# Nanobody design against a Brevibacillus DUF1934 protein

The target is a DUF1934 domain-containing protein from Brevibacillus.

Target sequence: MQDVLLDLHSKQRSGGQLEEVTQRYHSKAVAKPSGWFFSYHESIGDVGEVRTVLKISDAEVTILRQGSLEMKQRFQSGVSTESIYHSPFGRFRMKVHTRRMQVTKEGNRPTAVDISYQLWLNDAYVGEVDLAFQLDWR

Starting nanobody, numbered sequentially along the chain: EVQLVESGGGLVQPGGSLRLSCAASGYTLGGKINGWYRQAPGKGREFVAAIFSETNKNYADSVKGRFTISRDNSKNTVYLQMNSLRAEDTAVYYCAALRISANPALYWGQGTQVTVSS

Co-folded model of the target and the binder:
Amino acid sequence: MQDVLLDLHSKQRSGGQLEEVTQRYHSKAVAKPSGWFFSYHESIGDVGEVRTVLKISDAEVTILRQGSLEMKQRFQSGVSTESIYHSPFGRFRMKVHTRRMQVTKEGNRPTAVDISYQLWLNDAYVGEVDLAFQLDWR
Amino acid sequence: EVQLVESGGGLVQPGGSLRLSCAASGYTLGGKINGWYRQAPGKGREFVAAIFSETNKNYADSVKGRFTISRDNSKNTVYLQMNSLRAEDTAVYYCAALRISANPALYWGQGTQVTVSS
């Protein structure tokens, strides 16, 4: 496994409000035939930790969270995907429509992922999200 | 810093009503999942109600038909209207907020006591 710094930047537009988040994580990276896997931990407010895996391949990016929250988001340009979001407030059916996904690579290593997507919970529109990961392989 | 501050708790007779409020600062409640948990003495926290939108609300079976969750985004406040209160509703009620899809975050208030007693 290799240590990689993972910078996350997200912008969410909901009901005329913009929310912007920037975070840095220390991840462990592993190459597999299906793509690169980046594992890291997220602290979720006051409550506890979530183990997160970011899977990156040329055509698909997946975020898997397990712990205080359980979710799987799969991104593929032009595709709508559905999953169950398990939270302390119950289960929500999450729909994601990926408008655009771009993976930037240096050689065989991803260095950036940029995703633009729309989000629904239980058929109610949440908003639009621009999500960016930067991967520093040092 | 994010703060969730509950208010509106107190002593009420069985069959009575209370309205709890949860005001947020440092955090915008609109576009997130907001909710209430409660904890009776000697018991674990129990889910009560959650709201994402006016058409997307969840309730525990024990409170359906008696409690109503709502949110006023202009006041950055979530409410729990509690009607037909029973002794078993006695608990500390905690407000919570969950940010979705961006970097997730879950925040809790300090709690407000509700006591239902004749």
């Amino acid at each position: 496994m290799q240590d990689v710094l993972l910078d996350l930047h997200s912008k969410q537009r909901s009901g005329g409000q913009l929310e912007e988040v920037t975070q840095r994580y220390h991840s462990k990276a592993v190459a597999k035939p299906s793509g690169w896997f980046f594992s890291y931990h997220e602290s979720i407010g006051d409550v506890g930790e979530v183990r997160t895996v970011l899977k990156i391949s040329d055509a698909e990016v997946t975020i898997l969270r397990q712990g205080s929250l359980e979710m799987k988001q799969r991104f593929q340009s032009g595709v709508s995907t559905e999953s169950i979001y398990h939270s302390p407030f119950g289960r929500f059916r999450m729909k994601v429509h990926t408008r655009r996904m771009q993976v930037t690579k240096e050689g065989n290593r991803p260095t950036a992922v940029d995703i633009s997507y729309q989000l629904w919970l239980n058929d109610a529109y949440v908003g639009e999200v621009d999500l960016a990961f930067q991967l520093d392989w040092r | 810093e994010v703060q969730l501050v509950e208010s509106g708790g107190g002593l009420v007779q069985p069959g009575g009503s209370l309205r709890l409020s949860c005001a947020a600062s440092g955090y915008t409640l609109g576009g997130k999942i907001n909710g209430w948990y409660r904890q009776a003495p000697g018991k674990g926290r129990e889910f009560v109600a959650a709201i994402f939108s006016e058409t997307n609300k969840n309730y525990a079976d024990s409170v359906k038909g008696r409690f109503t969750i709502s949110r006023d985004n202009s006041k950055n406040t979530v409410y729990l209207q509690m009607n037909s209160l029973r002794a078993e509703d006695t608990a500390v009620y905690y407000c919570a907020a969950l940010r979705i899809s961006a970097n997730p975050a879950l925040y809790w208030g300090q709690g407000t006591q509700v006591t239902v007693s004749s």

All structures and binding outcomes here are computed predictions, and none comes from an experiment.

## Trial 1: I33W and P104R

The binder's I33, in CDR1, rests on target F89, F92 and L121, while P104, in CDR3, lies against target I44, R65 and L69. With I33W and P104R, predicted affinity decreases, and the starting design stays.

W33 loses target F89, R104 only grazes V21 and F89, and the binder shifts, breaking the salt bridge from its K32 to target E19. Either larger side chain may be too bulky for its site.

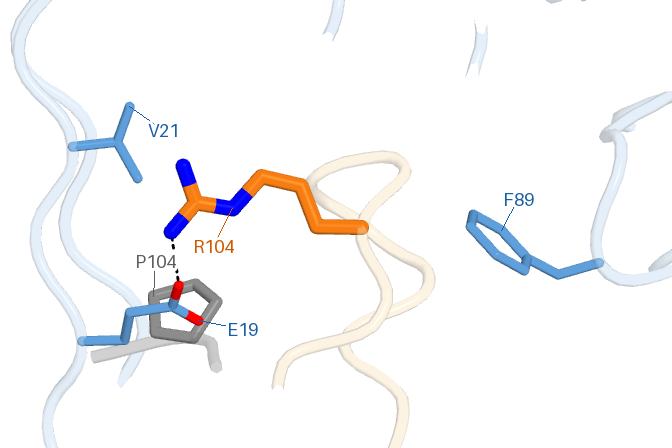
P104R near target E19, V21 and F89, with the old binder overlaid on the new pose (old side chain gray, new orange, target residues blue). Each close-up shows one of several predicted models, with close polar atoms joined by dashes; the text follows the consensus of the predictions, so the two can differ.

## Trial 2: S101G and L106F

In CDR3, S101 brushes target Q12, Q73 and Y117, and L106 sits on V47 and F89. The design with S101G and L106F is predicted to bind more tightly and becomes the best design so far.

F106 adds packing on target P88 and a backbone hydrogen bond to D46, while G101 makes only light contact. Binder I100 and W108 also gain hydrogen bonds, to target Q12 and D46. The ring probably fills this hydrophobic patch better, though glycine may help by letting the loop settle.

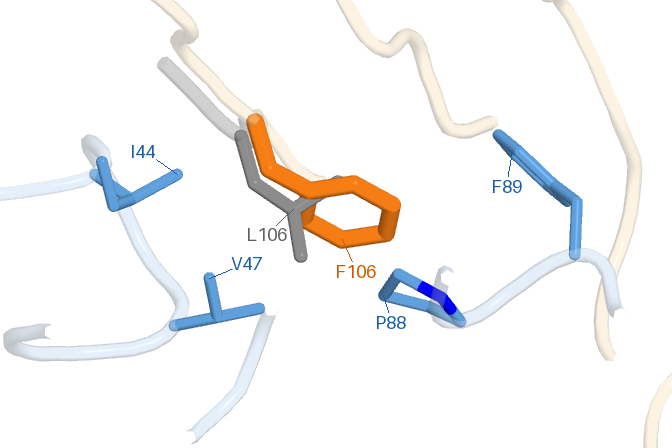
L106F beside target I44, V47, P88 and F89.

## Trial 3: G31N and R99Y

G31 in CDR1 lightly touches target S14 and V126, and R99 in CDR3 skims E19, V21 and Y85. G31N with R99Y scores about level with the best design so far, and neither is kept.

N31 hydrogen-bonds to target E19, and Y99 lies against Q12 and V21. Losses elsewhere, including binder I100's hydrogen bond to target Q12, may cancel these gains.

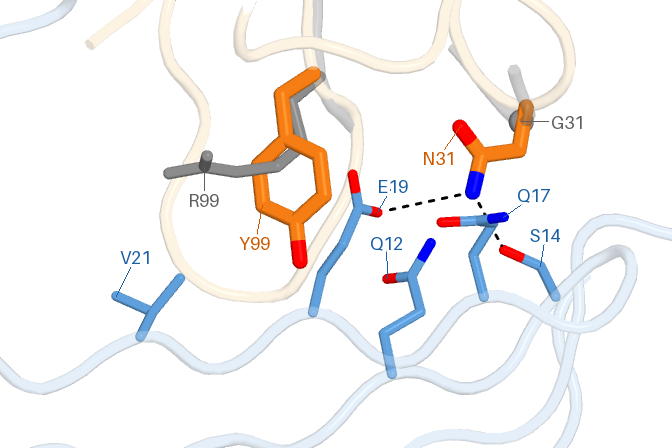
R99Y and G31N with target Q12, S14, Q17, E19 and V21.

## Trial 4: N58F and P104A

N58 in CDR2 has faint contact with target F89 and F92, and P104 covers I44, R65 and L69. Together, N58F and P104A come out behind in the prediction and are dropped.

F58 gains packing on target F92, but A104 retains only I44. As in trial 1, replacing the proline costs contacts, and its ring may also hold CDR3 in shape.

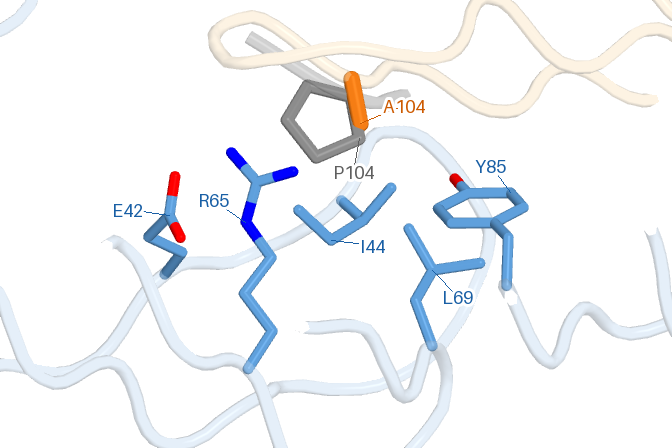
P104A among target E42, I44, R65, L69 and Y85.

## Trial 5: L98I and F106L

In CDR3, L98 touches target L69 and F89, and F106 covers V47, P88 and F89. The variant carrying L98I and F106L is predicted to bind more weakly, so it is set aside.

I98 keeps its neighbors and adds target P88. L106 packs only against target I44, and binder positions 106 and 108 both lose their hydrogen bonds to D46. This supports a role for the ring in trial 2, although L98I could share the blame.

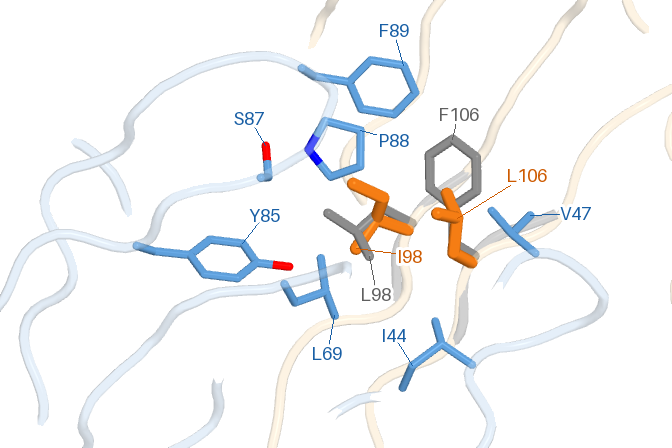
F106L and L98I with target I44, V47, L69, Y85, S87, P88 and F89.

## Trial 6: I33K and A97I

I33 nestles against target F89, F92 and L121, whereas A97 in CDR3 hardly reaches F89. With I33K and A97I, the design scores below the best design so far, and both are discarded.

K33 loses target L121, and I97 adds no contact. A charge among these hydrophobic side chains is a likely cost.

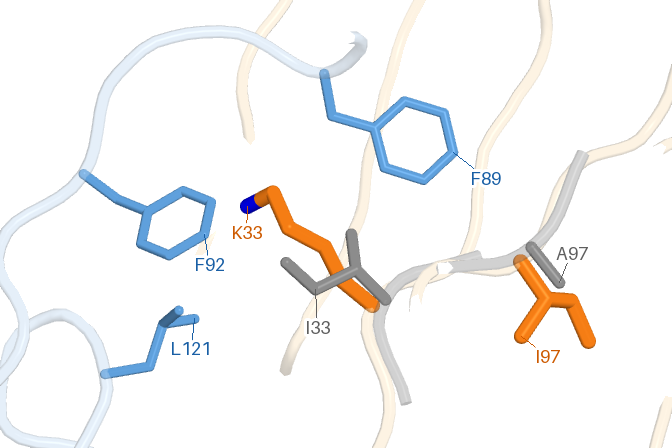
I33K and A97I near target F89, F92 and L121.

## Trial 7: F52N and L98K

F52 in CDR2 lies across target L121, A124 and V126, and L98 meets L69 and F89. Predicted affinity decreases sharply with F52N and L98K, and neither is carried forward.

N52 only brushes target V126, while K98 lies against F89 and F92. The pose moves, and framework Y37 loses its hydrogen bond to the backbone of target P88. Removing the aromatic cover and placing lysine beside target rings could each contribute.

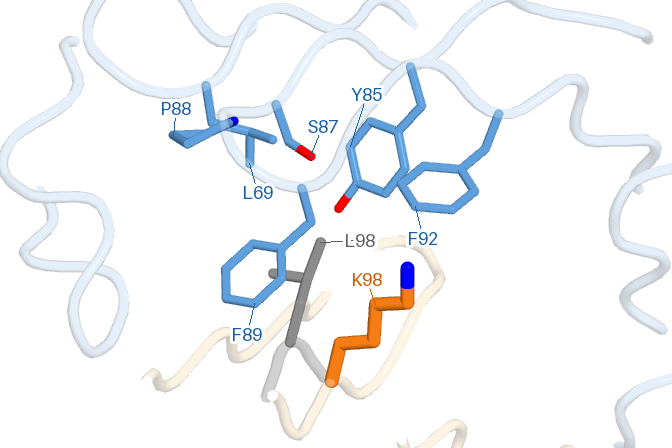
L98K with target L69, Y85, S87, P88, F89 and F92.

## Trial 8: A96Q and A97L

At the base of CDR3, A96 presses on target F89 and A97 just grazes it. A96Q with A97L is predicted to bind far worse, and the alanines stay.

Q96 still touches target F89, and L97 has no stable partner. The contacts do not explain so large a drop, though crowding at the loop's base is possible.

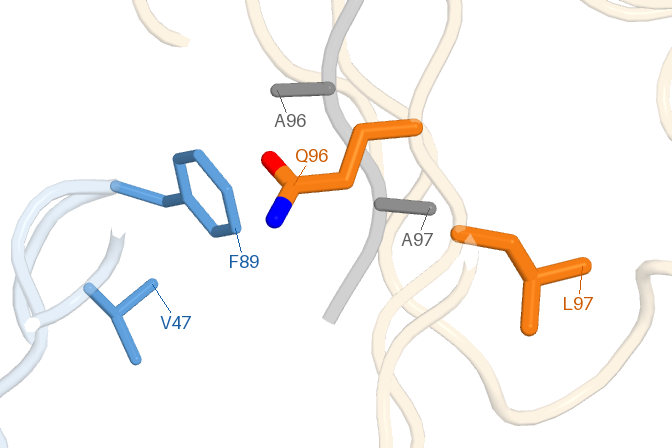
A96Q and A97L near target V47 and F89.

## Trial 9: R99L and Y107D

In CDR3, R99 skims target E19, V21 and Y85, and Y107 brushes G45 and D46. R99L and Y107D leave predicted affinity essentially unchanged and are not adopted.

L99 rests on target E19, and D107 makes no lasting contact. Binder F106 and W108 lose their hydrogen bonds to target D46, which suggests those bonds are dispensable or offset by small gains elsewhere.

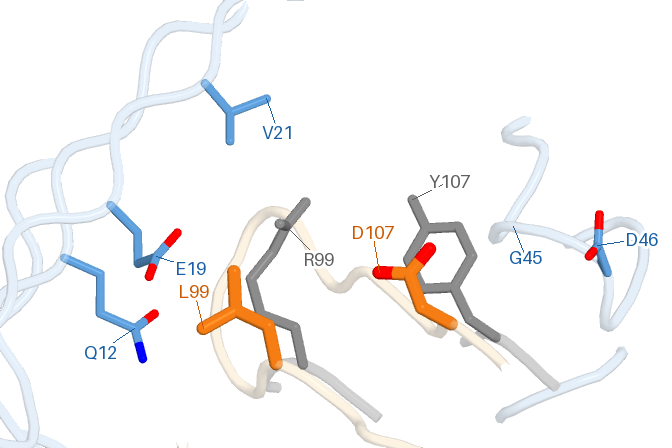
R99L and Y107D with target Q12, E19, V21, G45 and D46.

## Trial 10: L98D and R99K

L98 contacts target L69 and F89, next to the loosely engaged R99. The design with L98D and R99K roughly ties the best design so far in the prediction and does not replace it.

D98 hydrogen-bonds to target Y85 and S87 while still touching F89, and K99 remains peripheral. Those hydroxyl partners may compensate for putting a carboxylate in place of leucine.

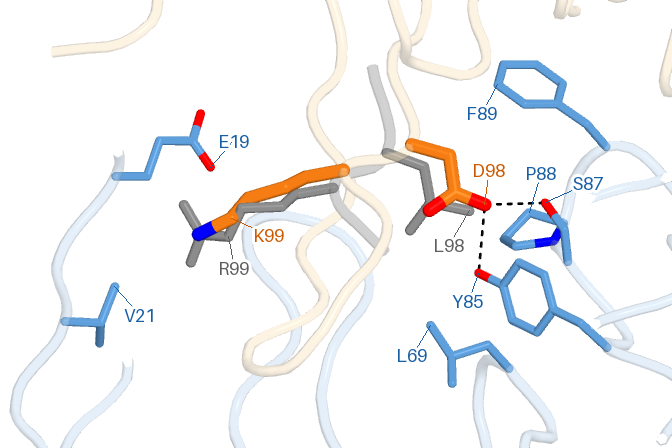
L98D and R99K with target E19, V21, L69, Y85, S87, P88 and F89.

## Trial 11: N56V and N103P

N56 in CDR2 hydrogen-bonds to target N122, and N103 in CDR3 leans on V21. With N56V and N103P, predicted affinity increases, and both changes are kept.

V56 gives up the hydrogen bond but packs against target F92 and N122. P103 reaches target L8 as well as V21, and the backbone of binder A102 trades a hydrogen bond to R65 for one to S10. Added nonpolar contact and a stiffer loop are both plausible causes.

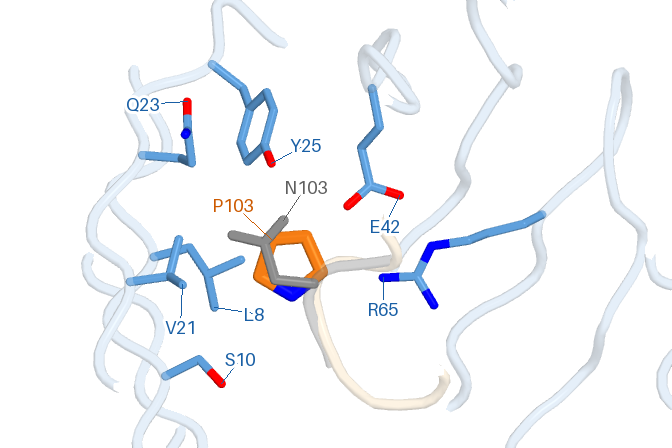
N103P among target L8, S10, V21, Q23, Y25, E42 and R65.

## Trial 12: I100K and Y107K

I100 in CDR3 tucks against target Y85, L119, L121 and V126, while Y107 only brushes G45 and D46. I100K with Y107K scores far below the best design so far and is rejected.

K100 stays among the same residues but loses target V126, and K107 has no steady partner. Since position 107 accepted aspartate in trial 9, a charge in the hydrophobic site around position 100 is the likelier cause.

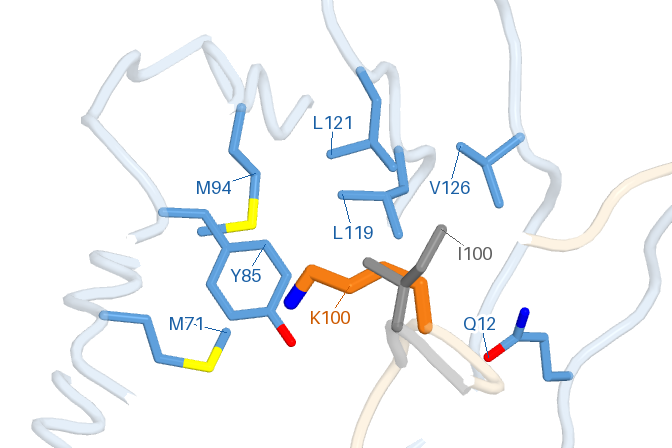
I100K with target Q12, M71, Y85, M94, L119, L121 and V126.

## Trial 13: K32Y and A102N

K32 in CDR1 forms a salt bridge with target E19. A102 in CDR3 touches target L131 and hydrogen-bonds to S10 through its backbone. K32Y with A102N comes out ahead in the prediction and becomes the best design so far.

Y32 both hydrogen-bonds to target E19 and packs against it. N102 keeps alanine's contacts and adds hydrogen bonds to target R65, Q73 and Y117. Its amide, able to donate and accept, seems well suited to this polar cluster, though Y32 may contribute too.

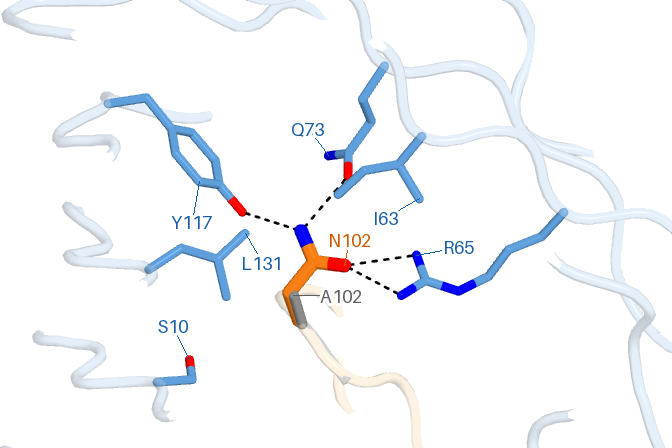
A102N with target S10, I63, R65, Q73, Y117 and L131.

## Trial 14: G35Y and F106W

G35 in CDR1 is in slight contact with target F89, and F106 spans I44, V47, P88 and F89. With G35Y and F106W, the design is predicted to bind much more weakly, and both are dropped.

Y35 now presses on target F89, while W106 leaves P88 and F89. Binder I33 loses target F89 and L121, and binder Y37 loses its hydrogen bond to P88. One of the larger rings probably pushes this target loop out of its seat.

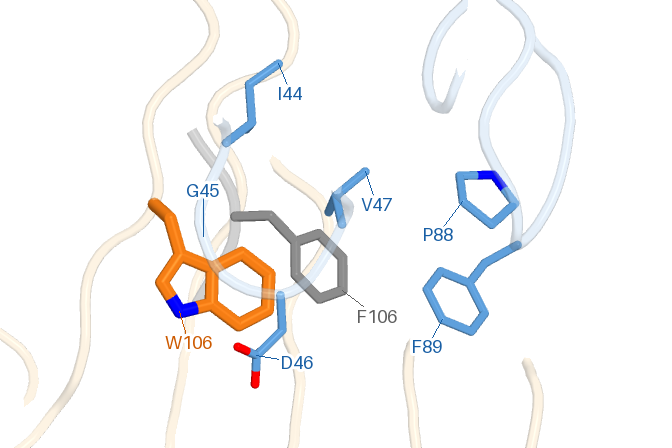
F106W beside target I44, G45, D46, V47, P88 and F89.

## Trial 15: N58S and A96D

N58 now hydrogen-bonds to the backbone of target F89 and touches F92, while A96 meets the F89 side chain. N58S with A96D is predicted to bind worse, so neither is retained.

S58 loses the hydrogen bond, and D96 puts a charge against target F89. Either could account for the decline.

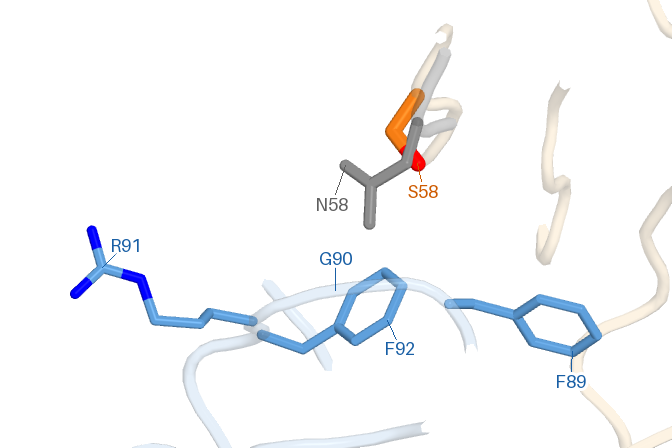
N58S near target F89, G90, R91 and F92.

## Trial 16: P103S and F106W

P103 sits on target L8 and V21, and F106 on I44, V47, P88 and F89. P103S with F106W is predicted to bind about as well as the best design so far, which stays in place.

S103 loses target L8, but W106 keeps all of phenylalanine's partners. Tryptophan can evidently fit here, which points to G35Y as the main problem in trial 14.

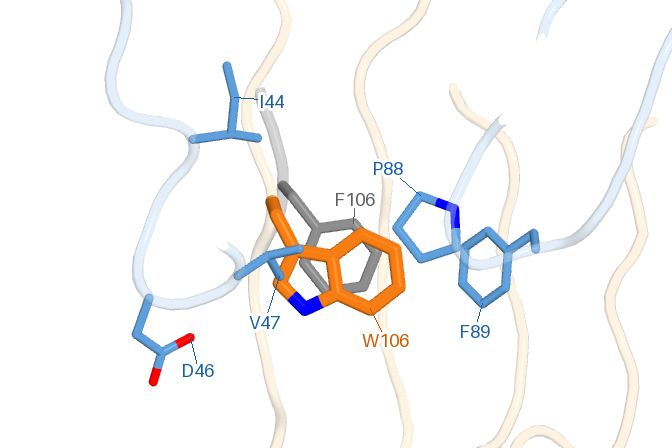
F106W beside target I44, D46, V47, P88 and F89.

## Trial 17: G35H and A105G

G35 grazes target F89, and A105 in CDR3 grazes I44. Predicted affinity decreases steeply with G35H and A105G, and both are discarded.

H35 presses on target F89, while G105 has the same light contact as alanine. Binder I33 again loses target F89, and binder Y37 lets go of P88. The resemblance to trial 14 suggests that glycine at 35 leaves room that F89 needs.

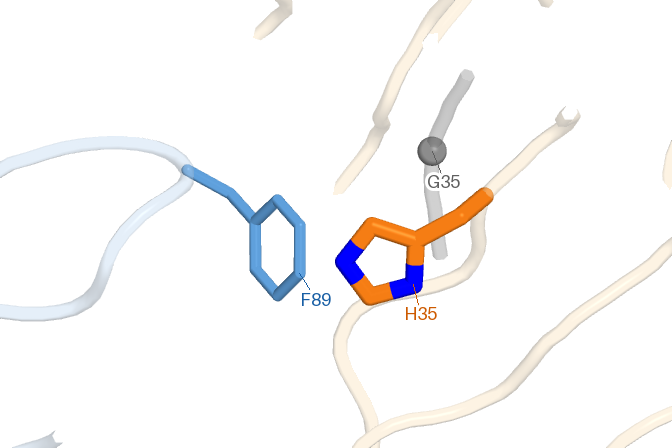
G35H next to target F89.

## What this target wants from a binder

The best design overall comes from trial 13 and carries K32Y, N56V, S101G, A102N, N103P and L106F. It has a confidently modelled interface and is predicted to bind far better than the starting nanobody.

Final sequence: EVQLVESGGGLVQPGGSLRLSCAASGYTLGGYINGWYRQAPGKGREFVAAIFSETVKNYADSVKGRFTISRDNSKNTVYLQMNSLRAEDTAVYYCAALRIGNPPAFYWGQGTQVTVSS

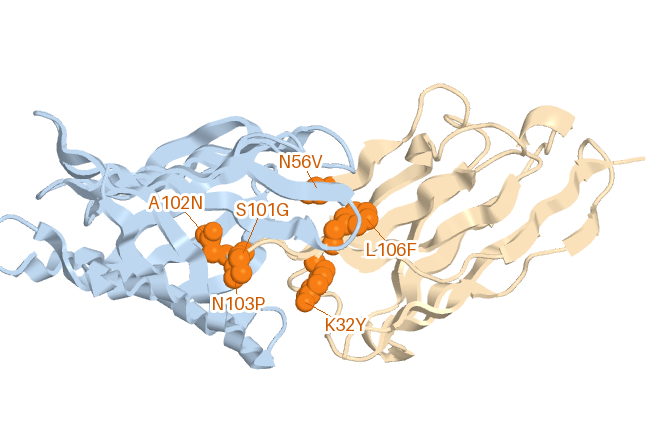
The final complex, with the target pale blue, the binder pale orange and the side chains that differ from the start as orange spheres.

Because changes came in pairs, preferences at single positions are inferred. The predictions favor a snug, mostly hydrophobic seat for target F89, built from binder I33, Y37, F47, A50, A96, L98 and F106, with Y37 and N58 hydrogen-bonding to the backbone of that target loop. Binder positions 35, 96 and 97 fare best small, while 106 favors an aromatic ring.

The target patch of L119, L121 and V126 is best served by nonpolar binder residues such as F52 and I100. Binder P104 suits target I44, R65 and L69, and V56 and P103 extend the packing at the edges. Polar side chains fit where partners are available, as with binder N102 at target R65, Q73 and Y117, and binder Y32 at target E19.

Binder positions 99 and 107 appear tolerant, and 98 can take aspartate. The predictions argue against rings at 35, larger residues at 96 and 97, lysine at 33 or 100, and removing F52 or P104.